Interviewer: This site on a nuclease sets an awkward chemical problem. It is crowded with acidic side chains, broken up by a few greasy patches, some aromatic rings and the odd lysine. An antibody has to answer the charge and still find something to pack against. The target is a PIN domain nuclease from Cytophagales, and these are the sequences, with residues counted straight along each chain.

Target: MRFLLDTHTILWYFDEIGNLSEKTHEIIAKNEEECFVSIISLYEMAIKVNIKKLQLKNSIDEYKNGLIENGFTIIPIEIHHLKYYTHLPQNPTHKDPFDRLIISTAVVEGLKIISKDEKFNLYPDIVETVW

Starting antibody, heavy and light chains: VH: QVQLVQSGAEVKKPGASVKVSCKASGYSLRLSRISWVRQAPGQGLEWMGVIHPSGYALYAQKLQGRVTMTTDTSTSTAYMELRSLRSDDTAVYYCARRYGYYLDVWGQGTTVTVSS VL: DIQMTQSPSSLSASVGDRVTITCRASEDSPGGSSWYQQKPGKAPKLLIYALDTLETGVPSRFSGSGSGTDFTLTISSLQPEDFATYYCQQPSYPLTFGQGTKLEIK

Here is the predicted structure of the unmutated complex.
């Protein structure tokens, strides 16, 4: 079973004990070789730091190296992710381009999303979420 | 330059507990996983568990309920505590950094002897 | 749990010999296999990771190969310092090691 972590899940995995449920921790810890992260999550972190919406405990480089060291595969943005994005249904209550690209990546790569974010439930026939 | 240095040998009686320390130098434990592996006299290597950066630990099923693994990032030290010791817990206990899917840096080992 | 069956359990060889140690997983190991060398009284040392990649500082006489469930460590020309016990390891939860191969020099 293959998983894609969203941006908050990455930060909770490294920095905030207690925000990540014991169940979610177990899923990640037992399936590390099948856990993936999109480069777009690192980009989202960088933007939020730049606009003062997020304070990181580590540098972006340190998170990248930590992800690799912990056995996660970082997926680049690929053209076929973008092609799917152009067909992703519009939702008036969910416009976040980072989340929508994460959804598109998960669909194209056949991944379940590990996220607490209920907004992914707006795509019930498109992507599966786990928490 | 990257090193893991473990605490010294221990002699314990059955029923006691042991806590082995593993201090990292030359790198940071903050984003790192540490595995613990033991080796009984004349035997092979047995994986005990792993402590993740978040503080979540995943243990070998055989040891569930008897083992606790923790880290203190301020001192760059990982700990493994094994409780309710039995004579068959006599072994050398190693900590090792897990990098990707393999154990690239090992501590020198800590001998724990359990005898009455 | 993935079991790693290592063979042979021990062997004796002379300096200059070609030595082959095999390891078989009970099911496909998606992370591949790694190999460790352990000398008496010392901690294990990583030799090979990701099937066939040598760890830094490991002599080129060591090589790894394999696919699916079958993995092999080869020492092309045995040296006196290669006297040790060798372990394979698969990385999936729970991590498991082969039972070891003790290599003795005649």
């Amino acid at each position: 079973m293959r998983f894609l972590l969203d941006t908050h899940t990455i930060l909770w995995y490294f920095d905030e004990i207690g925000n990540l449920s014991e169940k979610t921790h177990e899923i990640i810890a037992k399936n590390e070789e099948e856990c993936f992260v999109s480069i777009i999550s690192l980009y989202e972190m960088a933007i939020k730091v730049n606009i003062k919406k997020l304070q990181l405990k580590n540098s972006i480089d340190e998170y990248k190296n930590g992800l690799i060291e912990n056995g996660f595969t970082i997926i680049p943005i690929e053209i076929h992710h973008l092609k799917y994005y152009t067909h992703l249904p519009q939702n008036p209550t969910h416009k976040d381009p980072f989340d929508r690209l994460i959804i598109s990546t998960a669909v194209v790569e056949g991944l379940k999303i590990i996220s607490k974010d209920e907004k992914f439930n707006l795509y019930p026939d498109i992507v599966e979420t786990v928490w | 330059q990257v090193q893991l240095v473990q605490s010294g040998a221990e002699v314990k009686k059955p029923g006691a507990s042991v806590k082995v320390s593993c201090k990292a130098s030359g790198y940071s434990l903050r984003l790192s996983r540490i595995s613990w592996v033991r080796q009984a006299p004349g035997q092979g290597l047995e994986w005990m568990g792993v402590i993740h950066p978040s503080g979540y630990a995943l243990y070998a099923q055989k040891l569930q309920g008897r083992v606790t693994m923790t880290t203190d990032t301020s001192t760059s030290t990982a700990y493994m505590e094994l409780r309710s010791l039995r004579s068959d817990d006599t072994a050398v206990y190693y900590c090792a950094r897990r990098y990707g899917y393999y154990l690239d840096v090992w501590g020198q080992g800590t001998t724990v002897t359990v005898s009455s | 749990d993935i079991q790693m069956t290592q063979s042979p359990s021990s062997l004796s060889a002379s300096v200059g010999d070609r030595v082959t140690i095999t390891c078989r997983a009970s099911e496909d190991s998606p992370g591949g296999s790694s190999w460790y060398q352990q000398k008496p009284g010392k901690a294990p040392k990583l030799l090979i990771y990701a099937l066939d990649t040598l760890e830094t500082g490991v002599p080129s006489r060591f090589s790894g190969s394999g696919s699916g469930t079958d993995f092999t460590l080869t020492i092309s020309s045995l040296q006196p310092e290669d006297f040790a016990t060798y372990y394979c390891q698969q990385p999936s939860y729970p991590l498991t090691f082969g039972q070891g191969t003790k290599l003795e020099i005649k």

What does the parent do at this surface?

Designer: In the model, heavy Arg33 forms a salt bridge with the target's Glu32, and heavy Leu31 packs on Phe14 and Glu62. Heavy Tyr99 lies on Glu69, heavy Tyr56 covers His25 and Ala29, and light Tyr93 rests on Lys30. The structures are modelled, and every effect on binding I describe comes from a computed interface score, not from an experiment.

Interviewer: Take heavy Tyr27→Asn with heavy Arg30→Ser. What happens?

Designer: The variant is predicted to bind much more weakly, so the parent stays. Before the swaps, Tyr27 only grazes the target's Glu69, and Arg30 only grazes Phe14 and Asn58. Afterwards the model cannot place the antibody with confidence, so the contacts don't explain the size of the drop.

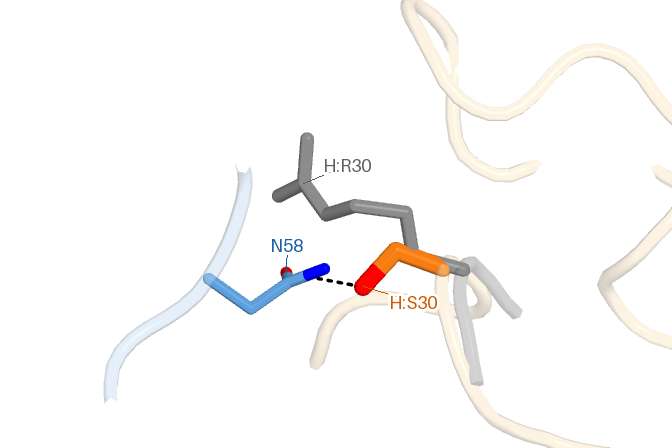
Heavy Arg30→Ser beside the target's Asn58, with the old side chain in gray, the new one in orange and the target in blue. Throughout, dashed lines are the polar contacts of just the one model drawn; only those that persist from model to model count as bonds in the text.

Interviewer: Next, heavy Ser28→Leu, alone.

Designer: This one is predicted to bind more tightly and becomes the parent. Ser28 has no steady contact, while Leu28 packs on the target's Glu62. Nearby, heavy Arg30 now reaches the backbone of Phe14, pairs with Asp15 and packs on Lys57. A larger nonpolar side chain probably gives this edge more to pack with.

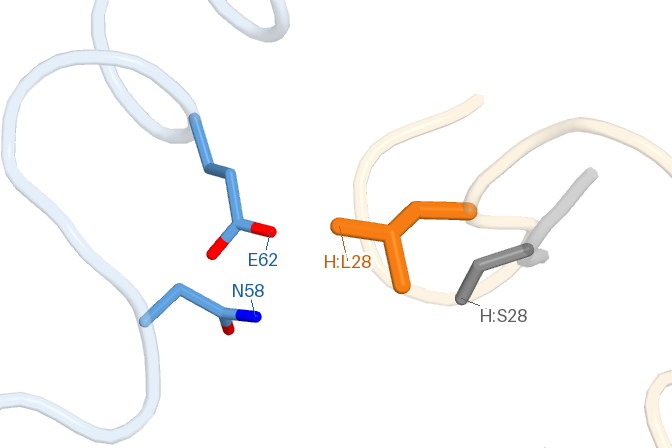
Heavy Ser28→Leu near the target's Asn58 and Glu62.

Interviewer: Heavy Gly100→Gln and heavy Tyr101→Arg, made together?

Designer: Tighter binding is predicted, and both swaps carry forward. Position 100 keeps its backbone pairing with the target's Glu69, and Gln100 adds packing on Ile68. Tyr101 had packed on Glu33 and Gly71 and hydrogen-bonded to the backbone of Gly71; Arg101 keeps only the Glu33 packing. A positive charge beside an acid plausibly helps, but the two swaps can't be separated.

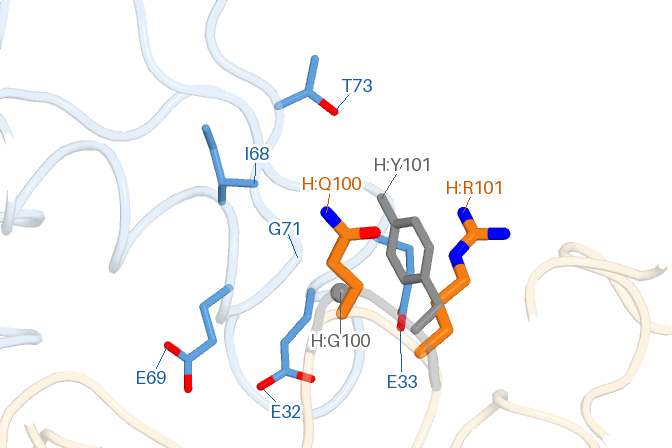
Heavy Gly100→Gln and Tyr101→Arg near the target's Glu33, Ile68, Glu69 and Gly71.

Interviewer: What about heavy Leu31→Tyr?

Designer: It is predicted to bind more weakly, and the parent stands. Tyr31 keeps Leu31's packing on the target's Phe14, Asn58, Glu62 and Tyr63, and its backbone bond to Asn70. It even adds a hydrogen bond to Asn58. But heavy Arg30 loses its salt bridge with Asp15 and its bonds to Phe14 and Asn58, so the bulkier ring may cost more next door than it earns.

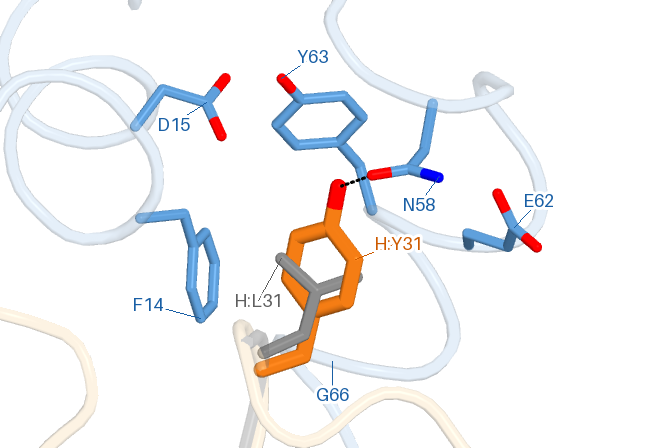
Heavy Leu31→Tyr near the target's Phe14, Asp15, Asn58, Glu62 and Tyr63.

Interviewer: Now three heavy swaps: Arg30→Phe, Leu58→Trp and Arg101→Lys.

Designer: Weaker binding is predicted, so none is kept. Arg30 had paired with the target's Asp15, packed on Lys57 and bonded to Asn58 and Tyr63; Phe30 holds nothing steadily. Trp58 keeps Lys30 but loses Ala29, and Lys101 still packs on Glu33. Losing the charge opposite Asp15 is a likely cause, though not an isolated one.

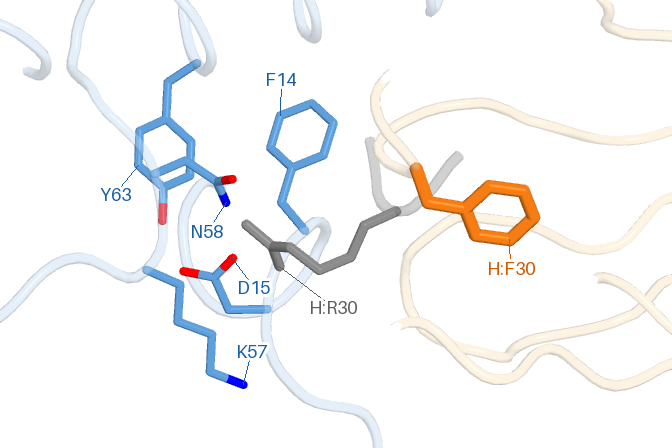
Heavy Arg30→Phe near the target's Phe14, Asp15, Lys57, Asn58 and Tyr63.

Interviewer: Heavy Arg33→Gly, Tyr56→Phe and Arg101→Phe?

Designer: The prediction is much weaker binding, and the parent remains. Arg33 had a salt bridge with the target's Glu32 and a bond to the backbone of Glu69; Gly33 merely grazes Asn70. Phe56 keeps all of Tyr56's packing on His25, Glu26 and Ala29, and Phe101 packs on Glu32, Glu33 and Gly71. The missing charge at 33 is the plainest loss.

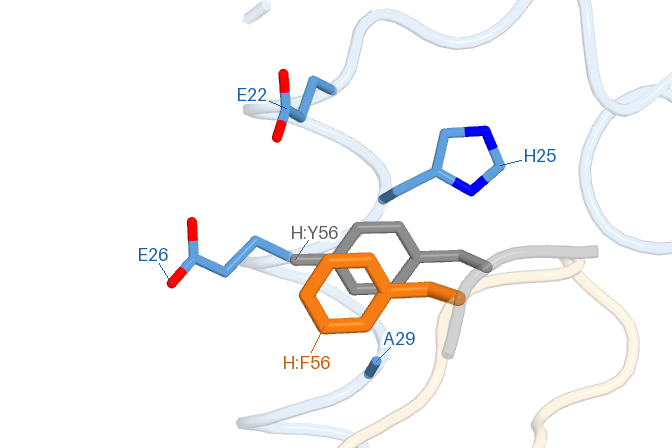
Heavy Tyr56→Phe near the target's His25, Glu26 and Ala29.

Interviewer: Suppose position 33 stays polar: heavy Arg33→Asn, with Tyr27→Phe and Arg97→Glu.

Designer: Again, binding is predicted to be much weaker, and the parent holds. Asn33 hydrogen-bonds to the target's Glu32 and Asn70, but it has no charge to pair with Glu32. Glu97 puts a negative charge near Glu69, where Arg97 had only brushed by, and Phe27 makes no steady contact. Both charge changes look unfavorable; their shares are unknown.

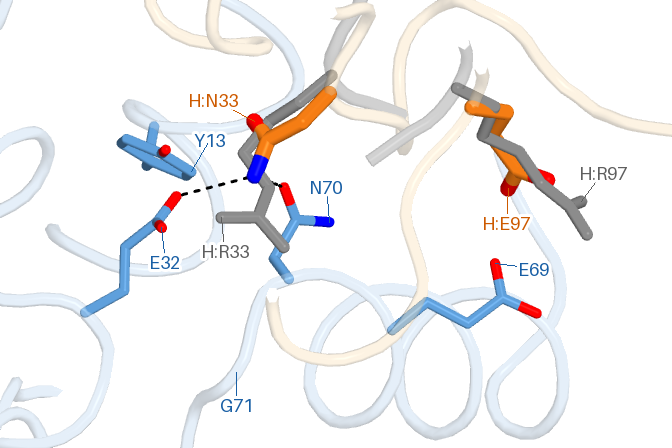
Heavy Arg33→Asn and Arg97→Glu near the target's Glu32, Glu69 and Asn70.

Interviewer: And heavy Leu28→Val, Ser32→Asp and Arg33→Ala?

Designer: That variant is predicted to bind far more weakly and is dropped. Val28 loses the packing on the target's Glu62. Ser32 had hydrogen-bonded to Glu69, and Asp32 sets like charge against it. Ala33 gives up the salt bridge with Glu32. Repulsion at 32 and the lost charge at 33 both fit the result.

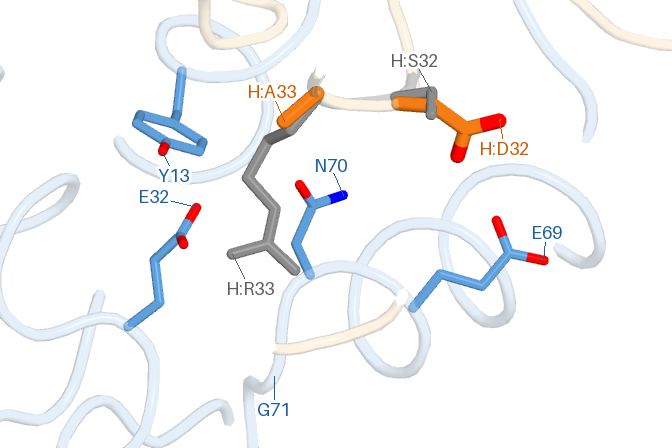
Heavy Ser32→Asp and Arg33→Ala near the target's Glu32, Glu69 and Asn70.

Interviewer: Heavy Arg33→Tyr with Tyr56→Arg moves the arginine elsewhere. Does that work?

Designer: No: much weaker binding is predicted, and the parent stays. The whole antibody shifts on the target. Tyr33 bonds to Tyr13 and His25, while Arg56 bonds to the backbone of Ile17 and Leu20. Those new contacts apparently don't repay the lost salt bridges, from position 33 to Glu32 and from Arg30 to Asp15.

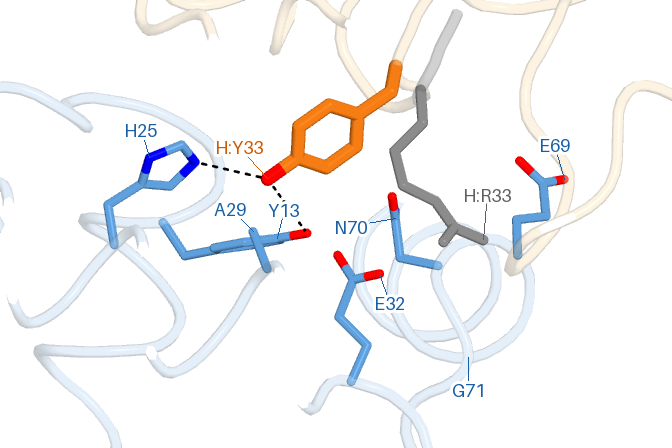
Heavy Arg33→Tyr near the target's Tyr13, His25, Glu32 and Asn70.

Interviewer: Heavy Leu58→Lys, heavy Tyr99→Glu and light Tyr93→Glu?

Designer: Binding is predicted to weaken greatly, so the parent is unchanged. Glu99 still packs on the target's Glu69, but now as acid against acid. Light Glu93 sits near Glu32 and gives up Tyr93's packing on Lys30. Lys58 loses Leu58's hold on Ala29 and Lys30. Repulsion is a reasonable inference, shared among three swaps.

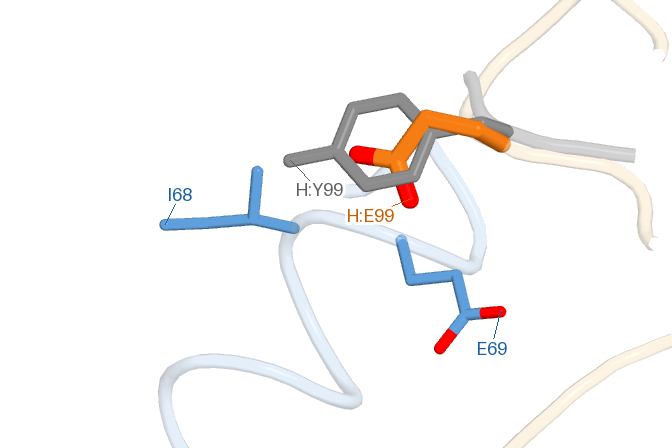
Heavy Tyr99→Glu near the target's Ile68 and Glu69.

Interviewer: Trim three side chains: heavy Leu28→Thr, heavy Gln100→Gly and light Tyr93→Ser.

Designer: Much weaker binding is predicted, and all three are discarded. Thr28 only skims the target's Asn58 and Glu62. Gly100 keeps the backbone pairing with Glu69 but loses Ile68, and light Ser93 no longer holds Lys30. Lost packing at three places probably adds up.

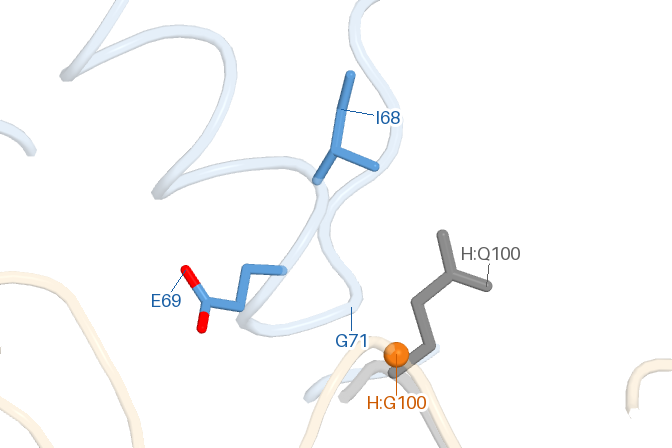
Heavy Gln100→Gly near the target's Ile68, Glu69 and Gly71.

Interviewer: Heavy His52→Arg and heavy Gly55→Arg?

Designer: The pair is predicted to bind more tightly and becomes the parent. His52 had packed on the target's Tyr13 and Ala29 and bonded to Glu32. Arg52 forms a salt bridge with Glu32, bonds to Tyr13 and stays on Ala29. Arg55 makes no steady contact here, so the new charge pair at 52 is the likelier source, though the swaps came together.

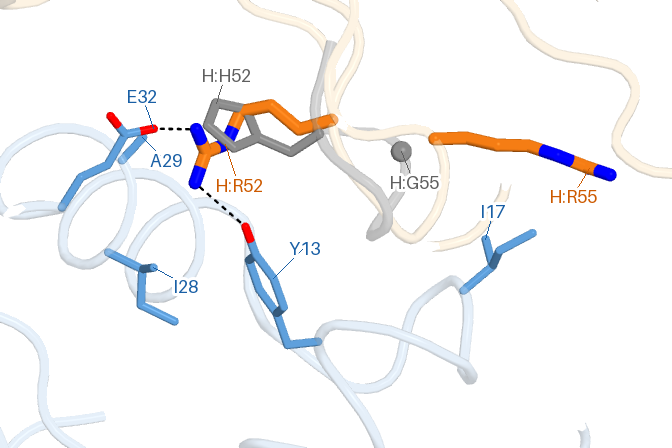
Heavy His52→Arg and Gly55→Arg near the target's Tyr13, Ile17, Ala29 and Glu32.

Interviewer: On the light chain, Leu51→Ala with Tyr93→Gly?

Designer: It is predicted to bind more weakly, and the parent is kept. Position 51 touches nothing steadily either way. Light Tyr93 had packed on the target's Ala29 and Glu32 and hydrogen-bonded to Glu32; Gly93 has no side chain to do either. That probably matters most.

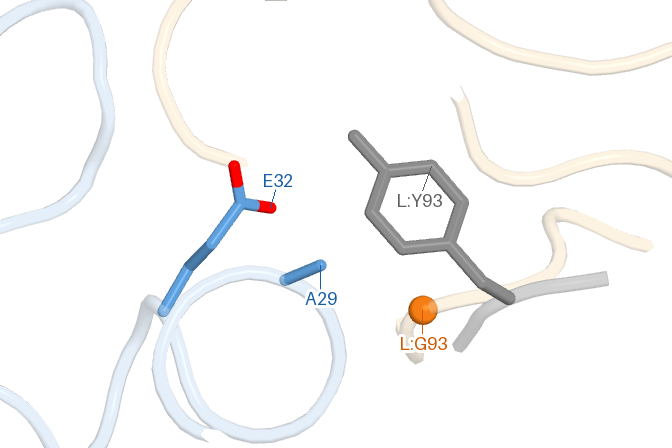
Light Tyr93→Gly near the target's Ala29 and Glu32.

Interviewer: Still on the light chain, Pro30→Gly and Ser33→Leu?

Designer: Binding is predicted to be about the same, so the parent stays. None of these side chains, old or new, makes a steady contact with the target, which fits the flat result.

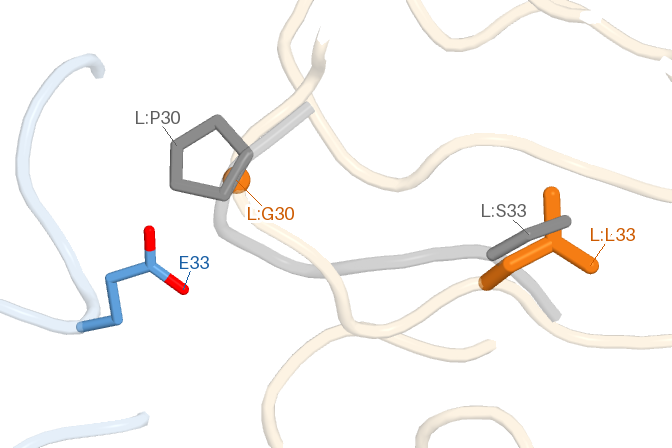
Light Pro30→Gly and Ser33→Leu, with the target's Glu33.

Interviewer: Heavy Ser54→Tyr and heavy Arg101→Asp?

Designer: This variant is predicted to bind far more weakly and goes no further. Ser54 had bonded to the backbone of the target's Trp12 and Tyr13; Tyr54 only skims Phe14, Asp15 and Ile17. Arg101 had a salt bridge with Glu33, and Asp101 faces it with like charge. Either change could hurt, and they aren't separated.

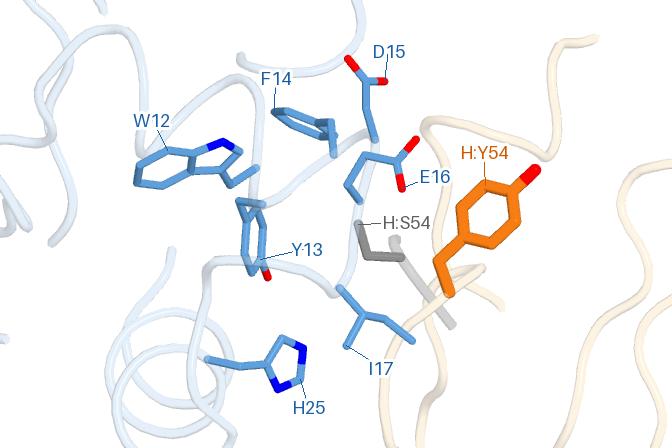
Heavy Ser54→Tyr near the target's Trp12, Tyr13, Phe14, Asp15 and Ile17.

Interviewer: Heavy Leu58→Thr, Tyr99→Arg and Tyr102→Arg?

Designer: Tighter binding is predicted, and all three swaps enter the parent. Arg99 keeps Tyr99's packing on the target's Glu69 and adds a salt bridge. Thr58 skims Ala29 just as Leu58 did, and Arg102 makes no steady contact. The charge pair at 99 is the likeliest reason, but it isn't isolated.

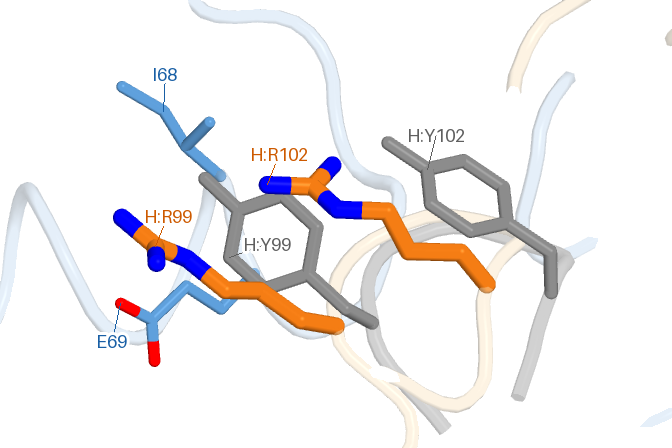
Heavy Tyr99→Arg and Tyr102→Arg near the target's Ile68 and Glu69.

Interviewer: So where does the parent end up?

Designer: This last parent is the best of all, and it is predicted to bind far more tightly than the starting antibody. Its light chain is unchanged.

Best design, heavy and light chains: VH: QVQLVQSGAEVKKPGASVKVSCKASGYLLRLSRISWVRQAPGQGLEWMGVIRPSRYATYAQKLQGRVTMTTDTSTSTAYMELRSLRSDDTAVYYCARRRQRRLDVWGQGTTVTVSS VL: DIQMTQSPSSLSASVGDRVTITCRASEDSPGGSSWYQQKPGKAPKLLIYALDTLETGVPSRFSGSGSGTDFTLTISSLQPEDFATYYCQQPSYPLTFGQGTKLEIK

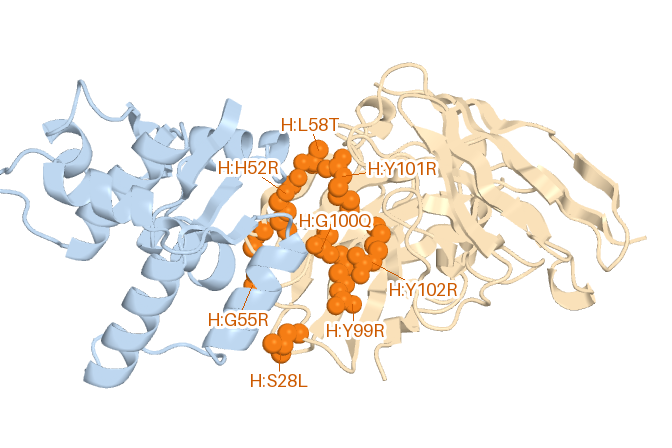
The whole complex, with the target in pale blue, the antibody in pale orange and the side chains that differ from the start as orange spheres.

Interviewer: What does this target want from a binder?

Designer: The predictions favor arginines set against its acids: heavy Arg30 at Asp15, Arg33 and Arg52 at Glu32, Arg99 at Glu69, and Arg101 at Glu33. Position 33 has the most consistent record, since Gly, Asn, Ala and Tyr all appear in much weaker variants, though always alongside other swaps.

Between the charges, it wants packing. Leu suits heavy 28 better than Ser and heavy 31 better than Tyr, and each of those was tested alone. Gln at heavy 100 reaches Ile68, and Tyr at light 93 does better than Glu, Ser or Gly, with the usual caution about combined swaps. Heavy Tyr56 covers His25 and Ala29, and a small Ser at heavy 54 fits against Tyr13.

What to avoid, on these predictions, is acid near Glu32, Glu33 or Glu69. Every variant that puts it there is predicted to bind much more weakly, even if no single swap can be blamed.